Editing a minibinder against cyanate hydratase

The target is a eukaryotic cyanate hydratase.

Target sequence: MLSQLPRAAIRLLPRRQPNLHCYRYHSKPTSLTAQAGRVHRVLSAKADSNLTYDDLATCLGVTNTYAAQLLLGQAKLTPETAKKLRAALPAVSDDDLEDMQNSFPMRSYDDEILKEPHVYRTYEAITHYGEAMKAIINEQCGDGIMSAIDFYCDVGTSIGKHGEKRVVITFNGKFLPFIEQKAEDNGAMSPRD

Starting binder sequence: SKEEKAKKALEKEIKEALADLEELKEELKNSSEEDQKIVSAAEAEIALKYYNLLIRYFTRFKR

Structure prediction before any mutation:
Amino acid sequence: MLSQLPRAAIRLLPRRQPNLHCYRYHSKPTSLTAQAGRVHRVLSAKADSNLTYDDLATCLGVTNTYAAQLLLGQAKLTPETAKKLRAALPAVSDDDLEDMQNSFPMRSYDDEILKEPHVYRTYEAITHYGEAMKAIINEQCGDGIMSAIDFYCDVGTSIGKHGEKRVVITFNGKFLPFIEQKAEDNGAMSPRD
Amino acid sequence: SKEEKAKKALEKEIKEALADLEELKEELKNSSEEDQKIVSAAEAEIALKYYNLLIRYFTRFKR
Repeated sequence: MLSQLPRAAIRLLPRRQPNLHCYRYHSKPTSLTAQAGRVHRVLSAKADSNLTYDDLATCLGVTNTYAAQLLLGQAKLTPETAKKLRAALPAVSDDDLEDMQNSFPMRSYDDEILKEPHVYRTYEAITHYGEAMKAIINEQCGDGIMSAIDFYCDVGTSIGKHGEKRVVITFNGKFLPFIEQKAEDNGAMSPRD
Repeated sequence: SKEEKAKKALEKEIKEALADLEELKEELKNSSEEDQKIVSAAEAEIALKYYNLLIRYFTRFKR
């Protein structure tokens, strides 16, 4: 008896497997398990500090959603911001700060997040107003999209005319025109044959 | 309370995911080279589950 079937793995695998070769290669420096463990430690450090994401944003000089993304492993930490983060959250180890600077962030998500009412309602607003947004963007800027890479997201509040608290979410993204794909400008044409 | 029950249920799920990851780590050590792909697939799925549980937990119950 030289080996046994991997019964735990068989029990725990979903019925439809993802493409794990692609997944493993994308996470070269740090495995997904190790990245999740780091995120757990960093989020614990923030929770223990009693700092808000607004407090961290001020300390780091970034938007409040970006401060959250850094701790969630959804944005890459720069060396300059790492110094500020160390000062703000001294419980984060040097090894974890180094990992945050060298690892490439996960920017996908599990659709389970859509079950959160705040996420669902924001998504709903986009579906209700998306055609109007496109029409206005086309009139003002032309044929293109708003970047979600050269982009700022900020969450604030205001007081409405009746004294009610209101949530204000700002997206400020670079306009990216769709280009005419002239073959003569394509420096990477596919081979012909 | 309902909120305290929900918090404890999520904490239990996180502990279970961590236990599953430890079990898979031991299974990887004992697996043939061929079976290591299956074990690594399971590890990746549970690691993703663990990460998503952390996001839900810290967004809802921790600041």

All structures and binding outcomes here are computed predictions, not measurements.

1. Problem: Binder Ile14 in helix 1 grazes target His40. In helix 2, Ala41 grazes target Leu13 and Ala47 rests against target Leu32 and Thr33. What does p.Ile14Lys + p.Ala41Thr + p.Ala47Ile do? Solution: Computed binding goes down sharply, so the starting design remains the running best. The mutant cannot be placed reliably. Isoleucine may crowd a site sized for alanine, but no edit is tested alone.

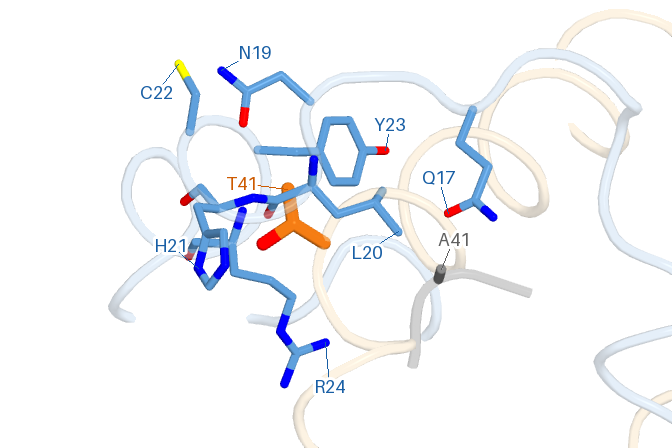
Binder p.Ala41Thr overlaid on the earlier pose near target Leu20, His21 and Tyr23, with the old side chain gray, the new one orange and target residues blue. Dashes in these pictures mark polar contacts in a single prediction; a bond that most other predictions lack is treated as absent in the text.

2. Problem: In helix 1, binder Glu23 touches target Ala8 and forms a salt bridge with Arg11, while binder Leu24 meets target Ala8, Ala9 and Leu12. Binder Leu54 in helix 2 lies against target His40. How does p.Glu23Val + p.Leu24Phe + p.Leu54Tyr fare? Solution: It is predicted to weaken binding greatly, and no dependable pose emerges. Valine cannot keep the salt bridge, and either aromatic ring might be too bulky.

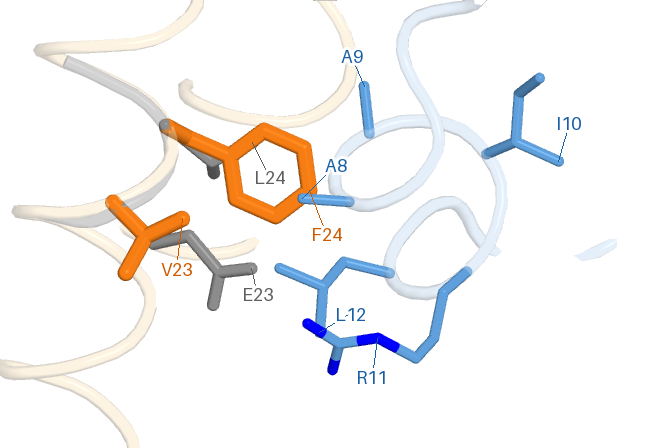
Binder p.Glu23Val + p.Leu24Phe overlaid on the earlier pose beside target Ala8, Arg11 and Leu12.

3. Problem: Binder Glu45 in helix 2 leans on target Pro14. What follows from p.Glu45Tyr? Solution: Predicted affinity is about the same, and the edit is not kept. Tyrosine also meets Pro14, apparently an even exchange, although binder Ile38 loses contact with target Pro6.

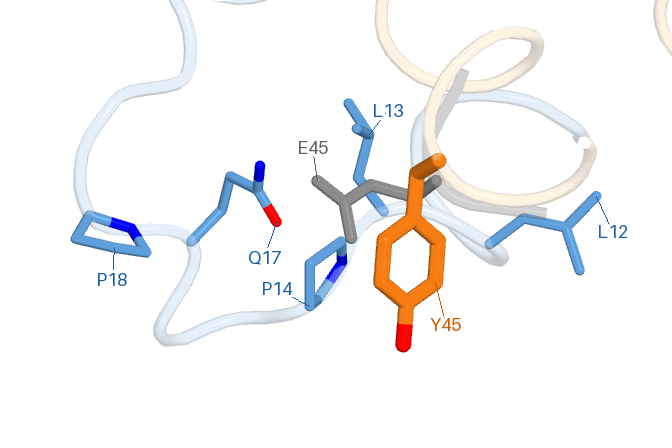
Binder p.Glu45Tyr near target Pro14, Gln17 and Pro18.

4. Problem: Binder Asp20 in helix 1 contacts target Leu12, Ala44 in helix 2 hardly reaches target Leu32, and Lys62 in the terminal loop meets target Ala47. What does p.Asp20Ser + p.Ala44Tyr + p.Lys62Tyr do? Solution: This mutant is predicted to strengthen binding and becomes the running best. Ser20 has no consistent contact, Tyr44 lies against target Leu32, and Tyr62 retains target Ala47. Binder Tyr51 also gains target Ala36. Better coverage of nonpolar surface may explain the gain, but the credit belongs to the set.

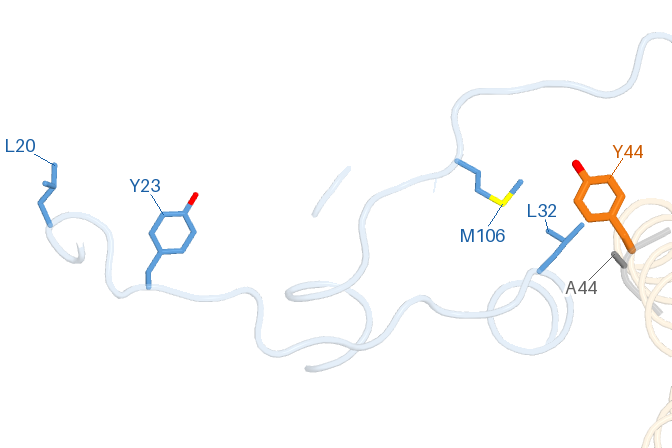
Binder p.Ala44Tyr among target Leu20, Tyr23, Leu32 and Met106.

5. Problem: Binder Leu21 in helix 1 sits against target Thr33. What is the effect of p.Leu21Asn? Solution: Predicted affinity decreases steeply. Asparagine still reaches Thr33, but the binder shifts: its Glu43 gains packing with target Thr33, while Tyr51 and Asn52 lose theirs with target Ala36 and Asp110, respectively. A polar amide probably replaces leucine's nonpolar surface poorly.

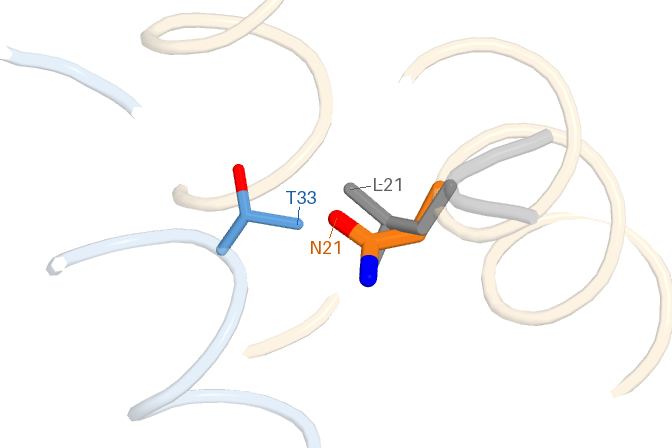
Binder p.Leu21Asn beside target Thr33, with the old binder overlaid on the new pose.

6. Problem: What if p.Leu21Ala shortens that same binder leucine facing target Thr33? Solution: The edit is predicted to destabilize the complex greatly. Alanine keeps the contact in a shifted pose, where binder Tyr50 gains target Gly37 and binder Tyr51 loses target Ala36. Nonpolar character alone seems insufficient, and leucine's bulk may set the binder's position.

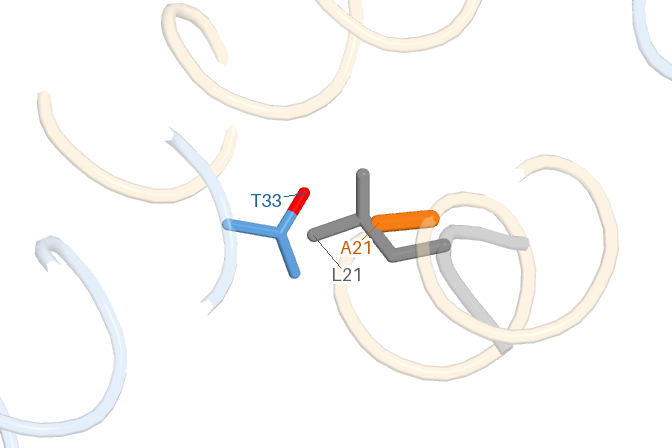
Binder p.Leu21Ala beside target Thr33, with the old binder overlaid on the new pose.

7. Problem: How does p.Leu21Phe, which puts an aromatic ring at this contact with target Thr33, compare with the running best? Solution: Computed binding goes far down, with no trustworthy placement. Together with asparagine and alanine, this suggests that the site needs leucine's shape as well as its hydrophobicity.

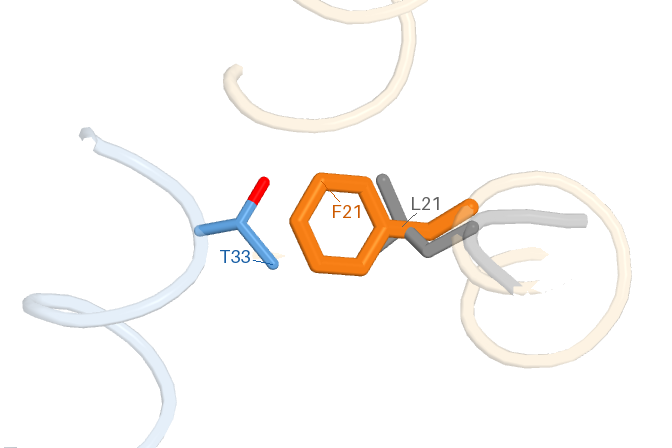
Binder p.Leu21Phe overlaid on the earlier pose at target Thr33.

8. Problem: In helix 2, binder Glu43 hydrogen-bonds to target Thr33 and Leu54 touches target His40. Terminal Arg63 meets target Thr52 and hydrogen-bonds through its backbone to target Lys46. What does p.Glu43Asp + p.Leu54Ser + p.Arg63Gly do? Solution: It is predicted to weaken binding. The pose moves, leaving Asp43 and Gly63 only glancing contacts. Ser54 touches and hydrogen-bonds to target His40, which binder Ile14 now also meets, while binder Tyr50 loses its bond to His40 and gains target Gly37. The new contacts apparently fail to repay those lost.

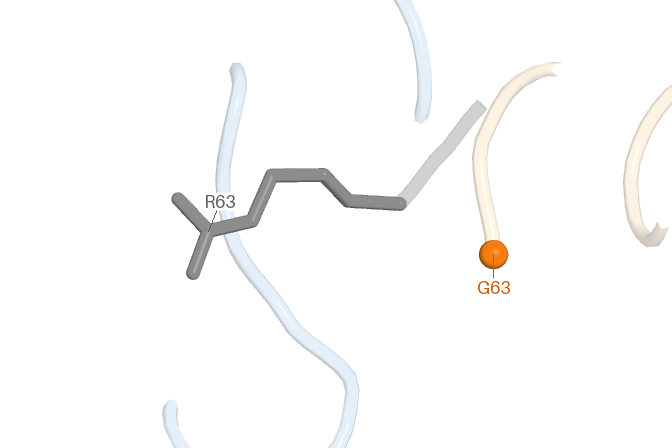
Binder p.Arg63Gly, with the old binder overlaid on the new pose and no target residue near enough to draw.

9. Problem: Binder Ala42 in helix 2 has no consistent target contact in the running best. What follows from p.Ala42Val? Solution: Predicted affinity increases, making this mutant the running best. Valine reaches target Ala9 and Leu13, probably filling a small hydrophobic gap. Binder Glu23, Ile38 and Glu45 gain target Leu12, Leu5 and Tyr23, respectively, although binder Asn52 loses its packing with target Asp110.

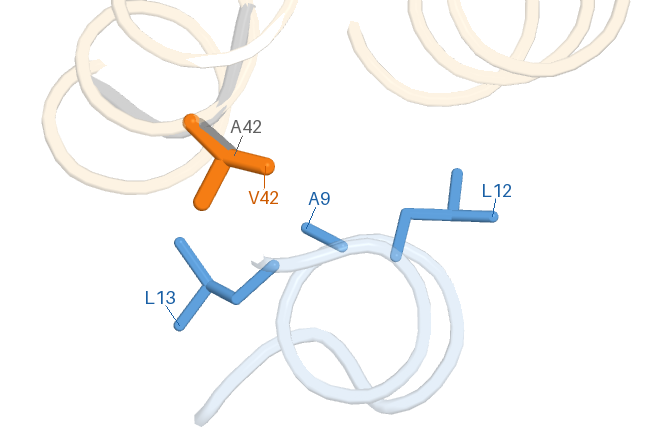
Binder p.Ala42Val near target Ala9, Leu12 and Leu13, with the old binder overlaid on the new pose.

10. Problem: Binder Val39 in helix 2 touches target Pro6. How does p.Val39Ile fare? Solution: Computed binding holds roughly level, and valine stays. Isoleucine makes no lasting contact and binder Glu27 also loses target Pro6, suggesting that these particular contacts contribute little.

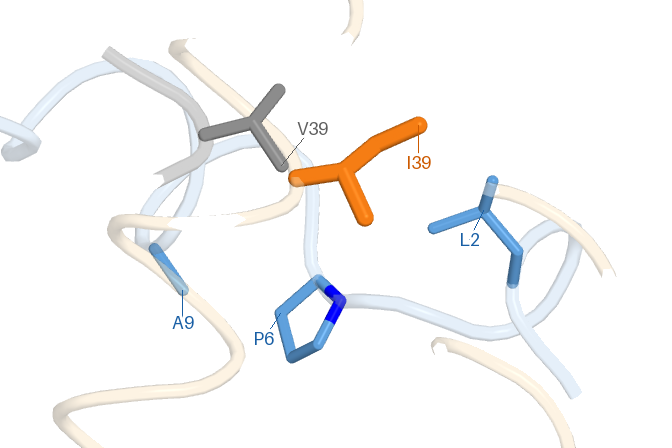
Binder p.Val39Ile near target Leu2, Pro6 and Ala9.

11. Problem: Binder Glu45 now lies against target Pro14, Pro18 and Tyr23. What does p.Glu45Asp do? Solution: Predicted affinity hardly changes, so glutamate is retained. The shorter aspartate only brushes Pro14 and Tyr23. Binder Val39 gains target Ala9, while binder Glu23 and Ile38 lose target Leu12 and Leu5. With tyrosine also neutral, position 45 appears tolerant.

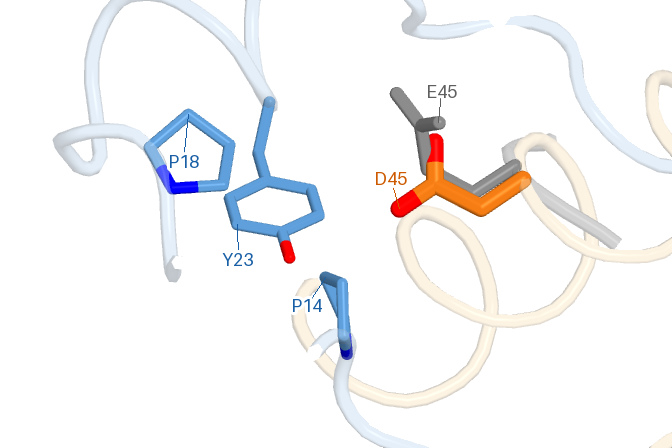
Binder p.Glu45Asp near target Pro14, Pro18 and Tyr23.

12. Problem: Binder Val42 contacts target Ala9 and Leu13. What is the effect of p.Val42Thr? Solution: It is predicted to destabilize the complex severely, leaving no reliable pose. Threonine resembles valine in shape but swaps a methyl for a hydroxyl, which is probably costly to bury against nonpolar residues.

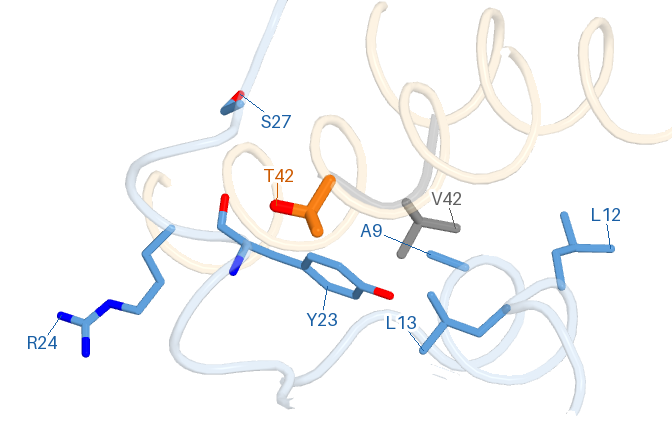
Binder p.Val42Thr overlaid on the earlier pose near target Ala9, Leu12 and Leu13.

13. Problem: Binder Leu21 touches target Thr33, and Glu23 pairs with target Arg11 and touches Leu12. Binder Glu43 meets target Thr30 and hydrogen-bonds to Thr33. What follows from p.Leu21Phe + p.Glu23Arg + p.Glu43Ala? Solution: Computed binding goes down sharply, and the placement is uncertain. Phenylalanine, already harmful alone, may suffice to explain this. Arginine could also repel target Arg11, and alanine lacks a hydrogen-bonding side chain.

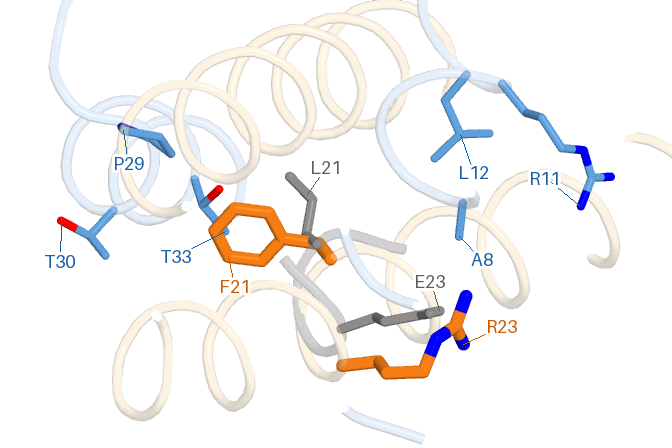
Binder p.Leu21Phe + p.Glu23Arg near target Arg11, Leu12, Thr30 and Thr33.

14. Problem: Binder Arg63 rests on target Thr52 and bonds through its backbone to target Lys46. How does p.Arg63Tyr fare? Solution: Predicted affinity decreases greatly. The backbone bond survives, but the Thr52 contact disappears and binder Tyr51 loses target Ala36. Arginine's flexible reach or charge may matter, though these modest contact changes do not fully explain so large a drop.

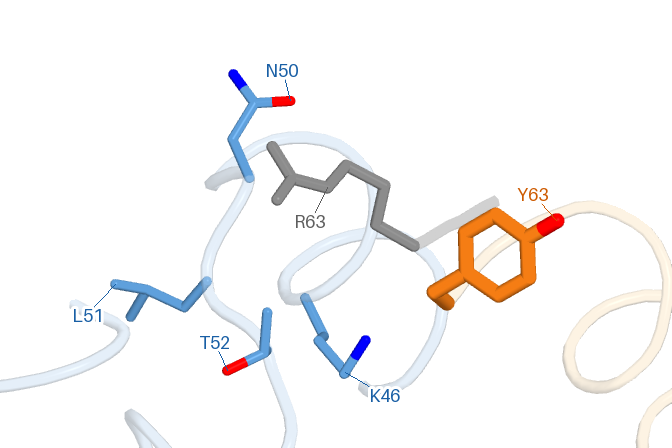
Binder p.Arg63Tyr near target Lys46, Asn50, Leu51 and Thr52.

15. Problem: In helix 2, binder Tyr44 touches target Leu32, and binder Ala47 meets target Leu32 and Thr33. Binder Tyr51 contacts target Ala36 and Val39 and hydrogen-bonds to target Gln74 and the Leu72 backbone. What does p.Tyr44Asp + p.Ala47Lys + p.Tyr51Arg do? Solution: The edits are predicted to weaken binding drastically, and no convincing pose remains. Burying charges against this largely nonpolar surface is a likely cause, although each edit's share is unknown.

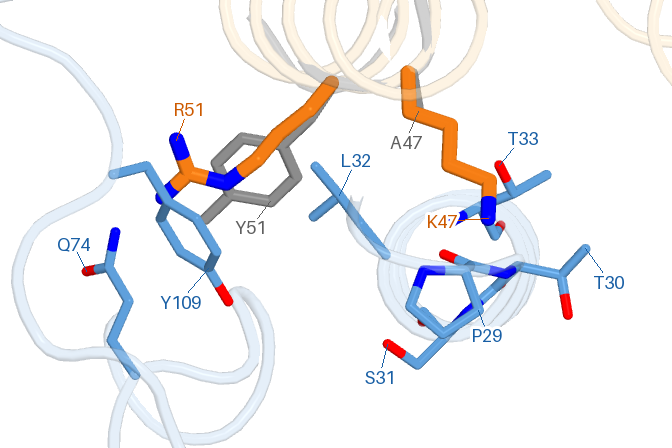
Binder p.Ala47Lys + p.Tyr51Arg overlaid on the earlier pose near target Leu32, Thr33 and Gln74.

16. Problem: Along helix 2, binder Ile38 touches target Leu5 and Pro6, Ala41 touches target Tyr23, and Leu54 touches target His40. What follows from p.Ile38Ala + p.Ala41Ile + p.Leu54Lys? Solution: Computed binding goes far down, and the new contacts cannot be assigned reliably. Lost packing at 38, crowding at 41 or charge at 54 could each contribute.

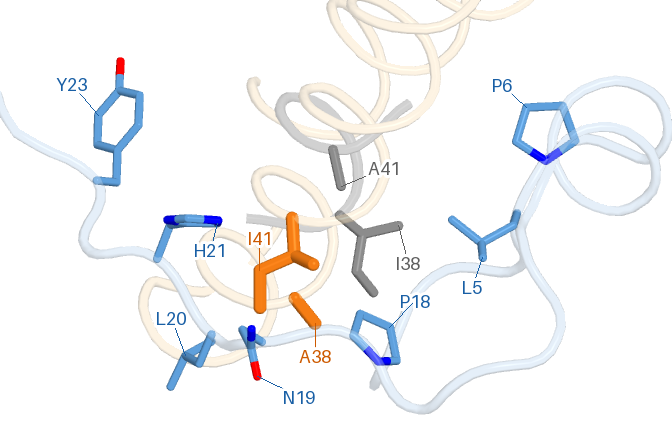
Binder p.Ile38Ala + p.Ala41Ile overlaid on the earlier pose near target Leu5, Pro6 and Tyr23.

17. Problem: Binder Phe58 in helix 2 lies across target His40, Leu43, Ser44 and Ala47. What is the effect of p.Phe58Glu? Solution: It is predicted to destabilize the complex greatly, with no dependable placement. A carboxylate favors water and probably cannot replace the ring's broad nonpolar face.

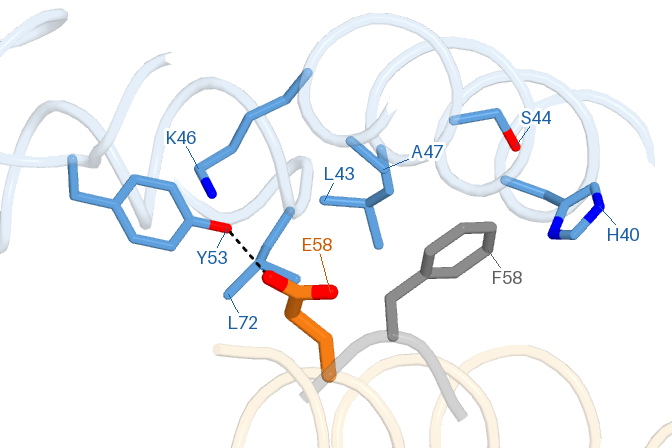
Binder p.Phe58Glu overlaid on the earlier pose near target His40, Leu43, Ser44 and Ala47.

The overall best design carries p.Asp20Ser + p.Ala42Val + p.Ala44Tyr + p.Lys62Tyr. Its predicted affinity is far above that of the starting design, and its interface is modelled with confidence.

Final binder sequence: SKEEKAKKALEKEIKEALASLEELKEELKNSSEEDQKIVSAVEYEIALKYYNLLIRYFTRFYR

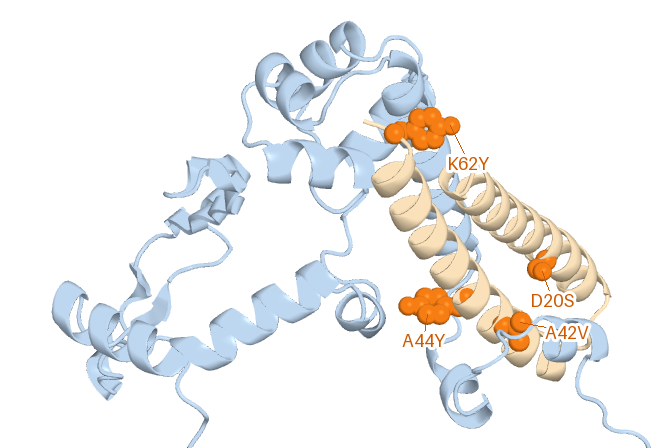
The final complex, with the target pale blue, the binder pale orange and side chains that differ from the start as orange spheres.

The predictions favor a binder with closely fitted nonpolar side chains. Single edits give the clearest support to leucine at 21 against target Thr33, valine at 42 against target Ala9 and Leu13, and phenylalanine at 58 across target His40, Leu43, Ser44 and Ala47. They also favor arginine over tyrosine at 63, beside target Thr52.

Combined edits give less direct support to tyrosines at 44 and 62 together with serine at 20. They also suggest keeping alanines at 41 and 47, leucines at 24 and 54, glutamates at 23 and 43 for target Arg11 and Thr33, and a tyrosine at 51 that both packs and hydrogen-bonds. Binder positions 39 and 45 tolerate the replacements tried. The predictions disfavor a smaller, polar or aromatic residue at 21, a hydroxyl at 42, a negative charge at 58, and charges introduced together at 44, 47 and 51.